# A nanobody against a Duganella HigB family toxin

The surface covered by this nanobody combined a helical stretch of the target, bearing aromatic, aliphatic and charged side chains, with a nearby strand and loop. The target was a type II toxin-antitoxin system HigB family toxin from Duganella, possibly a single domain of it.

Target sequence: MQLIATNLLDDFCMRHPNARIPIAHWRKVMAGAFFPDYVHLRRTFRHADYAAPFTIFNVGGNNYRIISRIEYSRDIAQIRWVLTHSEYDKWTRRFLKGEIKS

Starting nanobody (VHH) sequence: QVQLVESGGGLVQAGDSLRLACAASGITDSIYSMGWFRQAPGKEREYIARILTRLGETYYADSVKGRYTISRDNAKNTAYLQMNSLKPEDTANYYCAASRSLNGRTPPEDYDYWGQGTQVTVSS

Residues are numbered sequentially along each chain, not by an antibody scheme. All structures and binding outcomes here are a model's in silico predictions, not measurements.

In the starting complex, the binder's CDR1 met target H85, Y88 and T92, while CDR2 lay over D89, R93, L96 and K97. CDR3 reached from H47 and D49 across to T92, F95 and L96. Each variant carried one change and was compared with the parent sequence, meaning the best design up to that point.

## R54D

R54D ranked far lower than the starting design. Binder R54, in CDR2, had lain against target D89 and R93, forming a salt bridge with the first and a backbone hydrogen bond with the second, despite the like charge of R93. The variant could not be placed reliably. Aspartate removed the salt bridge and would have brought a negative charge near D89, a plausible cause.

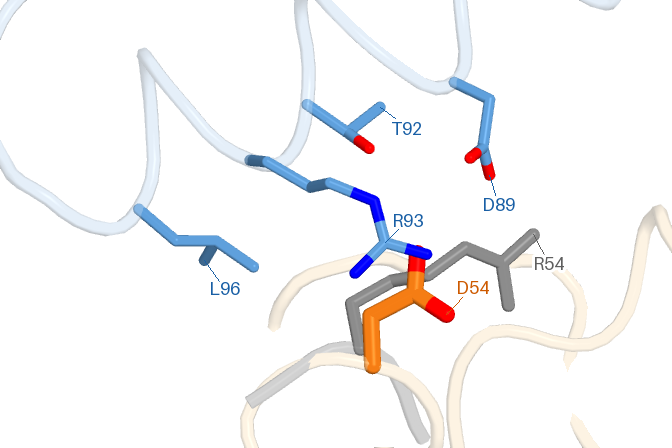
R54D overlaid on the earlier pose, with the old side chain in gray, the new one in orange and target D89, T92, R93 and L96 in blue. In every panel, a dashed line is a polar contact in that particular model; the description keeps to bonds found in a majority of the models.

## R54E

Glutamate at the same position, R54E, was predicted to be strongly deleterious, and no dependable binding mode emerged. Its extra length did not make up for the reversed charge, suggesting that pairing with target D89 mattered more than relieving repulsion from R93.

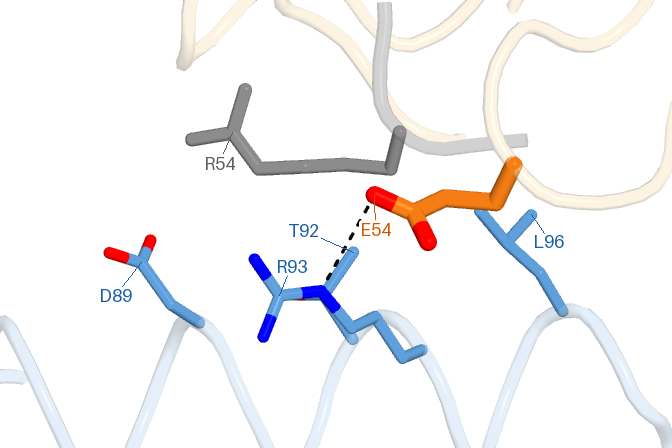
R54E beside target D89, T92, R93 and L96.

## L102N

The CDR3 change L102N was expected to reduce affinity sharply. Binder L102 had nestled against target T92, F95 and L96 while making a backbone hydrogen bond to D49. With asparagine, the pose became uncertain. A polar amide probably made a poor substitute for leucine on this largely hydrophobic patch.

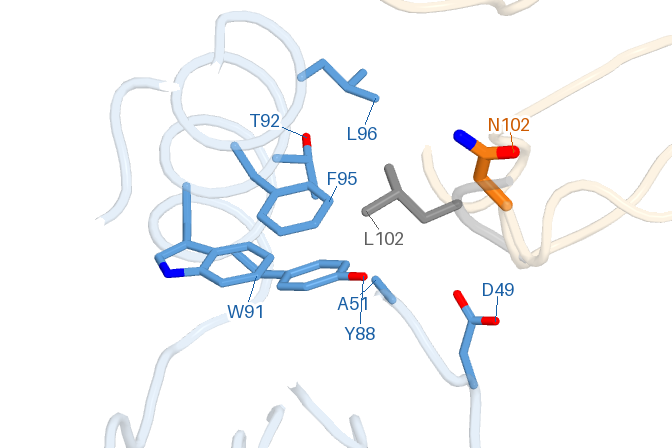
L102N superimposed on the earlier pose, with target D49, Y88, T92, F95 and L96 among the residues drawn.

## S101G

S101G was predicted to destabilize the complex severely. Binder S101, in CDR3, had hydrogen-bonded to target D49, and the glycine variant found no convincing position on the target. Glycine both removes the side chain and frees the backbone, and this variant alone could not separate those effects.

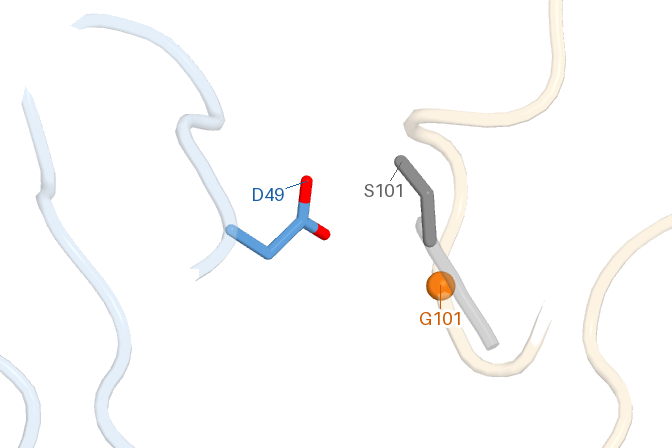
S101G placed on the earlier pose next to target D49.

## S101A

S101A was predicted to be neutral, and the parent sequence was kept. Alanine lost the hydrogen bond and only grazed target D49, so the serine hydroxyl appeared dispensable. The glycine result therefore more likely reflected loss of the beta carbon, which may have restrained the loop just before binder L102.

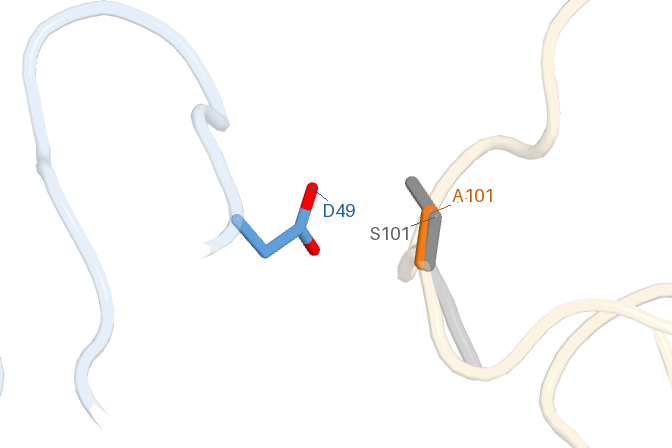
S101A near target D49.

## N103I

N103I ranked higher and became the parent sequence. Binder N103, in CDR3, had made only glancing contact with target D49, Y50 and A51, whereas isoleucine rested against A51. Elsewhere, binder R105 gained a hydrogen bond to the backbone of target Y50, while binder D29 lost its backbone hydrogen bond and close contact with target H85.

A branched hydrocarbon suits the methyl group of alanine and may have seated CDR3 better against the strand. The gains there apparently outweighed the loss in CDR1.

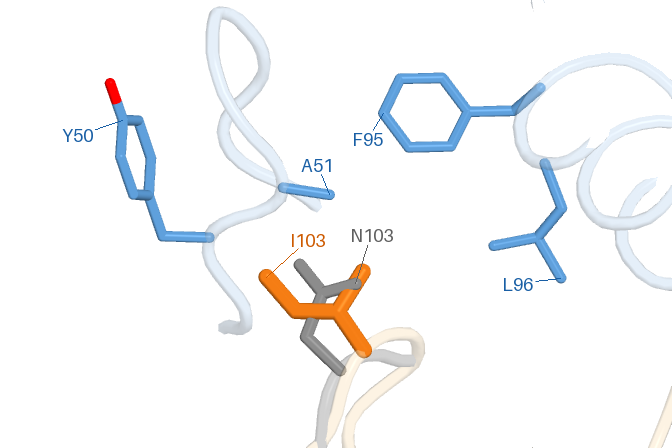
N103I with target Y50, A51, F95 and L96.

## R105I

On the new parent sequence, R105I was predicted to be highly deleterious. Binder R105, in CDR3, had formed a salt bridge with target D49, lain along Y50 and hydrogen-bonded to its backbone. The variant gave no trustworthy pose. Isoleucine can supply neither polar interaction, so this part of the strand seemed to need charge and hydrogen bonding.

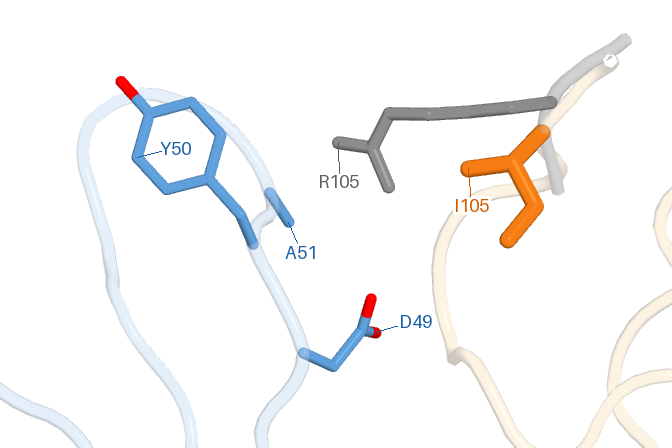
R105I overlaid on the earlier pose beside target D49, Y50 and A51.

## L102Y

L102Y ranked far below the parent sequence. Leucine's fit against target T92, F95 and L96 gave way to an unresolved binding mode. Tyrosine offers ample nonpolar surface, but its rigid ring and hydroxyl may have been too bulky or too polar for the site.

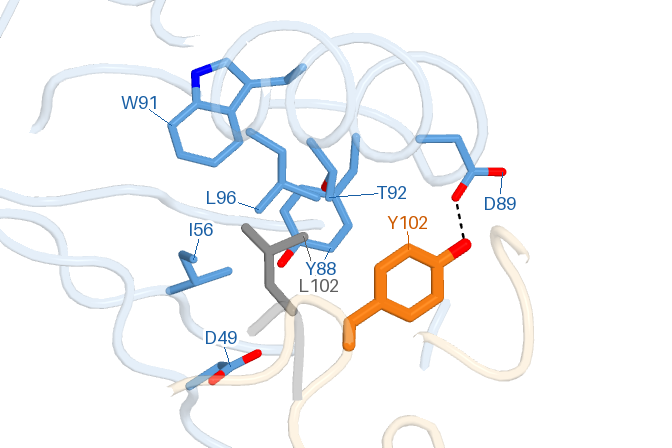
L102Y among target residues including D49, Y88, W91, T92 and L96.

## D29T

A large drop in affinity was expected for D29T. Binder D29, in CDR1, only brushed target H85 in the parent sequence, yet the threonine variant could not be positioned with confidence. So slight a contact did not explain the result, though branching at the beta carbon might have disturbed the loop.

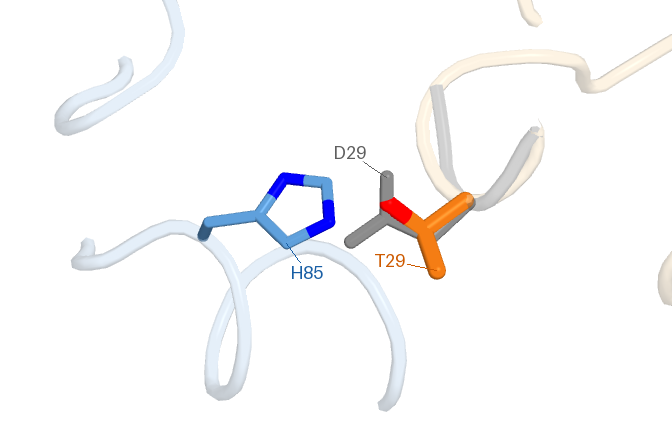
D29T superimposed on the earlier pose near target H85.

## R54I

R54I ranked lower, though by less than the acidic substitutions had. Isoleucine kept contact with target R93 and reached L96, but gave up arginine's contact and salt bridge with D89. Binder Y32 also lost its contact with target T92. The added nonpolar contact apparently did not repay these losses.

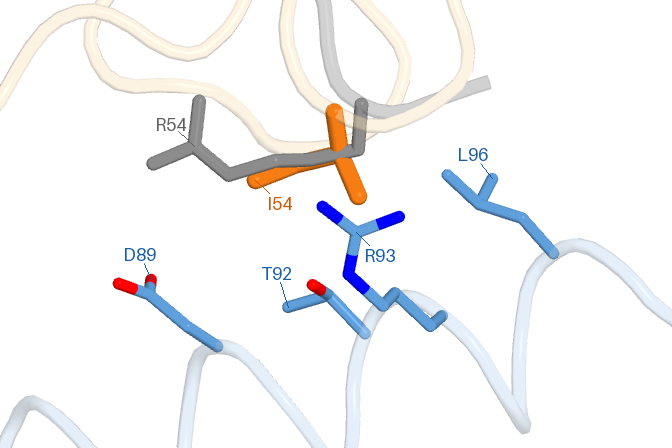
R54I with target D89, T92, R93 and L96.

## R54Y

The model predicted that R54Y would greatly destabilize the complex, and it settled on no clear pose. Like isoleucine, tyrosine could not replace the salt bridge to target D89. Its broad ring may also have fitted poorly where the flexible arginine had lain against D89 and R93.

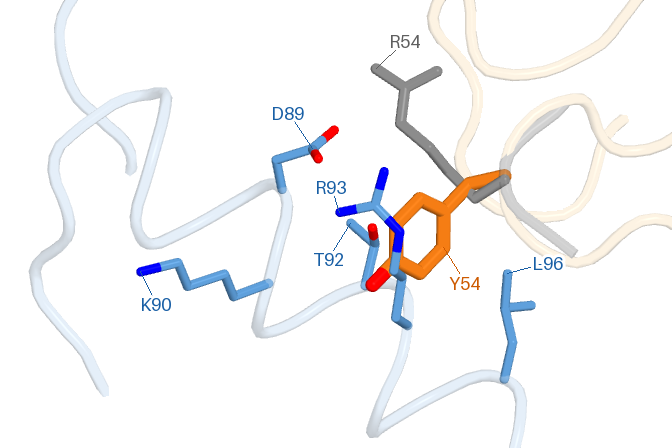
R54Y placed on the earlier pose beside target D89, K90, T92, R93 and L96.

## Y32S

Y32S was expected to reduce affinity substantially. Binder Y32, in CDR1, had leaned on target Y88 and T92, and with serine the placement of the nanobody was uncertain. Serine retains a hydroxyl but is probably too short to cover that part of the helix.

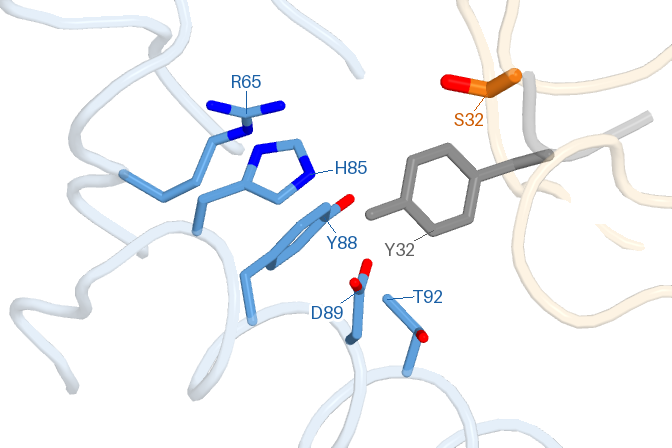
Y32S with target R65, H85, Y88, D89 and T92.

## S101G on the N103I background

Tried in the presence of I103, S101G again ranked far lower. Serine still hydrogen-bonded to target D49 in this parent sequence, and glycine again left the pose undetermined. Given the earlier tolerance of alanine, excess loop flexibility remained the likelier explanation.

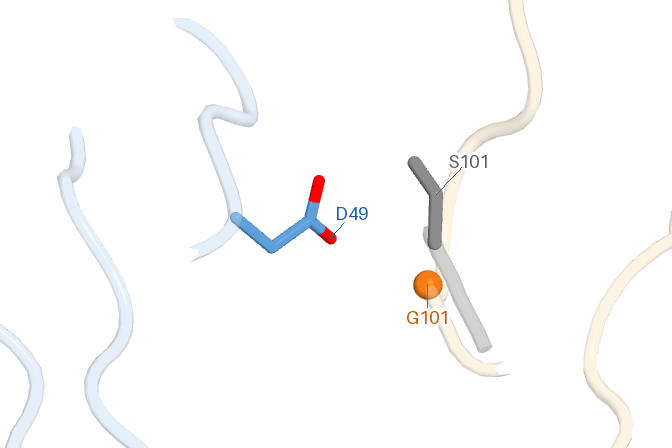
S101G overlaid on the earlier pose beside target D49.

## Y32F

Y32F was predicted to be strongly deleterious. Phenylalanine kept the ring that had met target Y88 and T92, yet yielded no reliable complex. Those contacts alone did not account for the loss. Since only the hydroxyl was removed, it presumably had a role of its own, perhaps with nearby polar groups on the target.

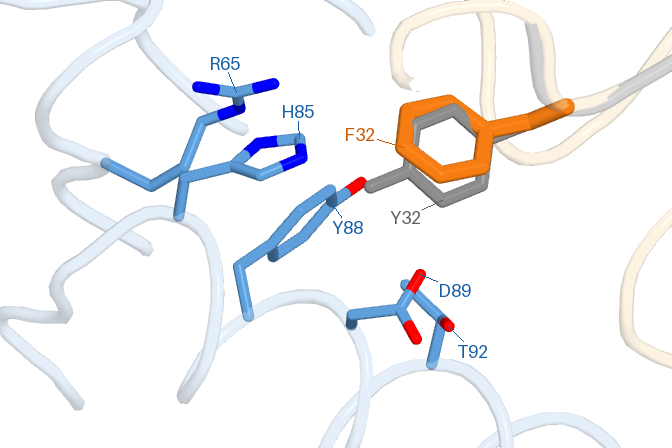
Y32F superimposed on the earlier pose, with target R65, H85, Y88, D89 and T92.

## R100E

R100E ranked about level with the parent sequence and was not carried forward. Binder R100, in CDR3, had rested on target H47 and hydrogen-bonded to it, whereas glutamate only skimmed H47 and D49. Tolerance of a full charge reversal suggested that the H47 contact contributed little.

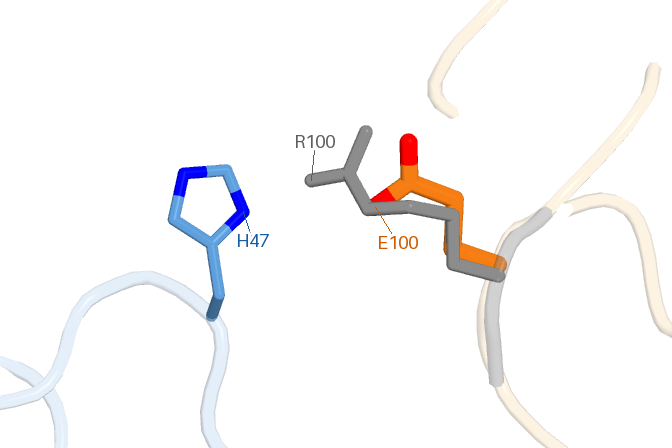
R100E next to target H47.

## L102K

Lysine at position 102, L102K, was expected to reduce affinity steeply, and no credible pose was found. It would have placed a charge where leucine had met target T92, F95 and L96. Together with the asparagine and tyrosine variants, this pointed to a preference for a medium-sized, wholly nonpolar side chain.

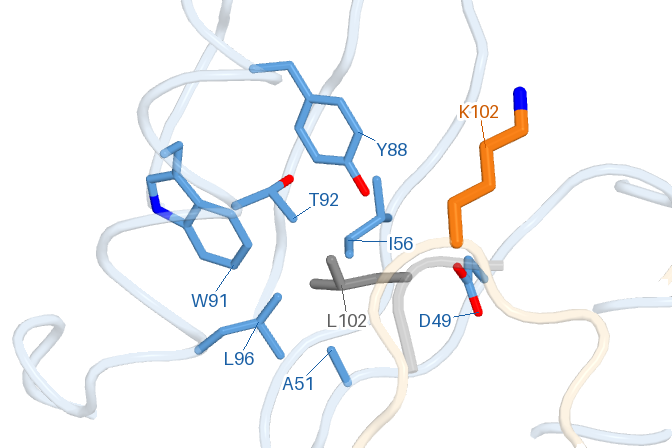
L102K among target residues including D49, Y88, W91, T92 and L96.

## Y32V

Y32V ranked much lower than the parent sequence. Valine would have less reach toward target Y88 and T92, and its binding mode remained unsettled. With serine, phenylalanine and valine all disfavored, binder position 32 appeared to need both the ring and the hydroxyl of tyrosine.

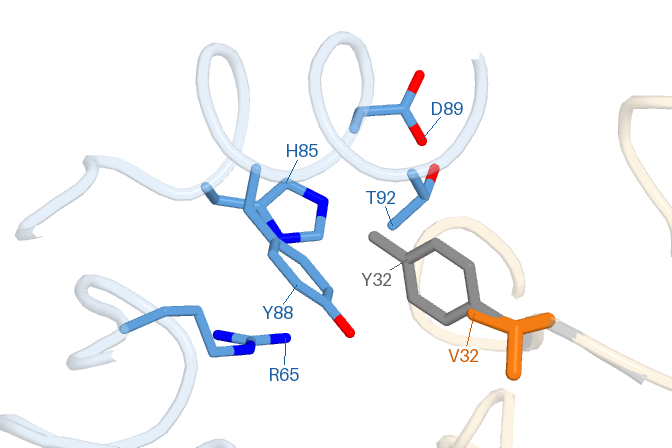
Y32V placed on the earlier pose with target R65, H85, Y88, D89 and T92.

## R54D on the N103I background

R54D was predicted to destabilize the complex markedly on this background too. This time a pose was obtained, in which aspartate lay against target R93 and formed a salt bridge with it, replacing arginine's bridge to D89. Binder D29 regained its backbone hydrogen bond to target H85 and binder L55 met R93, but binder Y32 lost contact with target T92.

The two salt bridges were apparently not interchangeable. Every replacement tried at position 54 lacked the positive charge that paired with D89, and every one ranked lower.

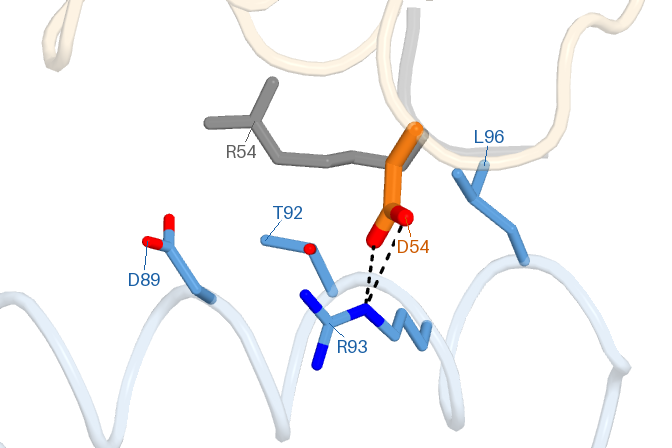
R54D beside target D89, T92, R93 and L96.

## D29N

D29N was predicted to be beneficial and became the parent sequence. Where aspartate had only marginal contact with target H85, asparagine sat against it, restored the backbone hydrogen bond and added a hydrogen bond to target N62. Binder L55 also gained contact with target R93.

Asparagine keeps the shape of aspartate, which threonine does not, while shedding its charge and adding a hydrogen bond donor. That combination may explain why it suited the site between N62 and H85.

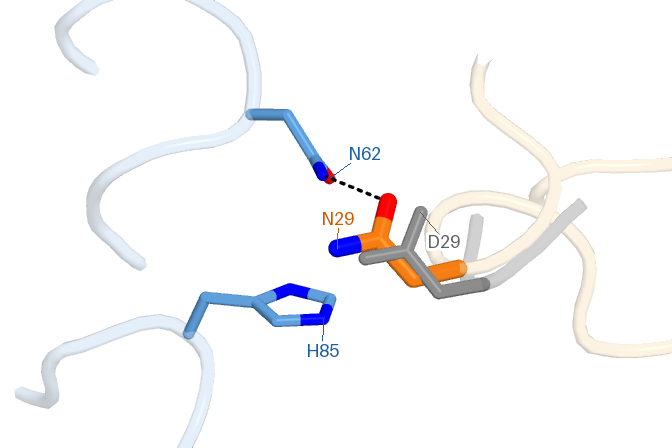
D29N with target N62 and H85.

## The resulting design

The best design overall was N103I+D29N, which ranked far higher than the starting nanobody. Its interface was predicted with moderate confidence. In this complex, binder L52 also touched target L96, and binder Y32 hydrogen-bonded to target D89, offering a possible role for the tyrosine hydroxyl.

Final sequence: QVQLVESGGGLVQAGDSLRLACAASGITNSIYSMGWFRQAPGKEREYIARILTRLGETYYADSVKGRYTISRDNAKNTAYLQMNSLKPEDTANYYCAASRSLIGRTPPEDYDYWGQGTQVTVSS

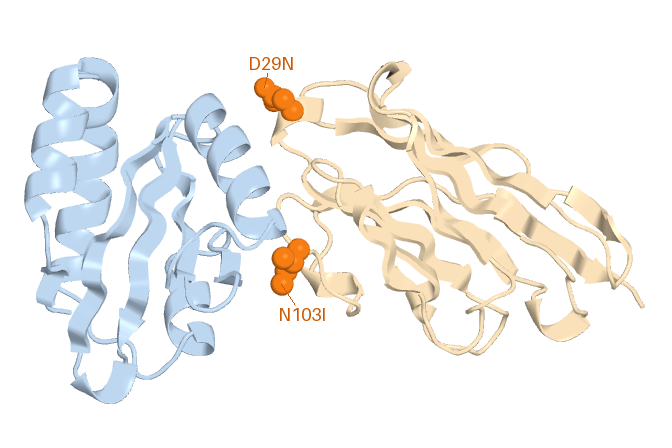
The whole final complex, with the target in pale blue, the binder in pale orange and the side chains that differ from the start as orange spheres.

## What the predictions favor against this target

The predictions favored a binder that paired two target acids with arginines and covered the nonpolar helix surface with closely fitting side chains. Binder R54 served target D89, and binder R105 served D49 and the Y50 backbone. Leucine at binder position 102 suited target T92, F95 and L96, and tyrosine at 32 suited Y88, T92 and D89. The predicted gains came from isoleucine at 103, against target A51, and asparagine at 29, by N62 and H85.

The changes to avoid, by these predictions, were acidic or uncharged replacements for R54, isoleucine at 105, polar, charged or bulky residues at 102, and loss of the ring or hydroxyl at 32. Threonine at 29 and glycine at 101 were also strongly disfavored. There appeared to be more freedom at position 100, which accepted glutamate, and at 101, where alanine ranked on a par with serine.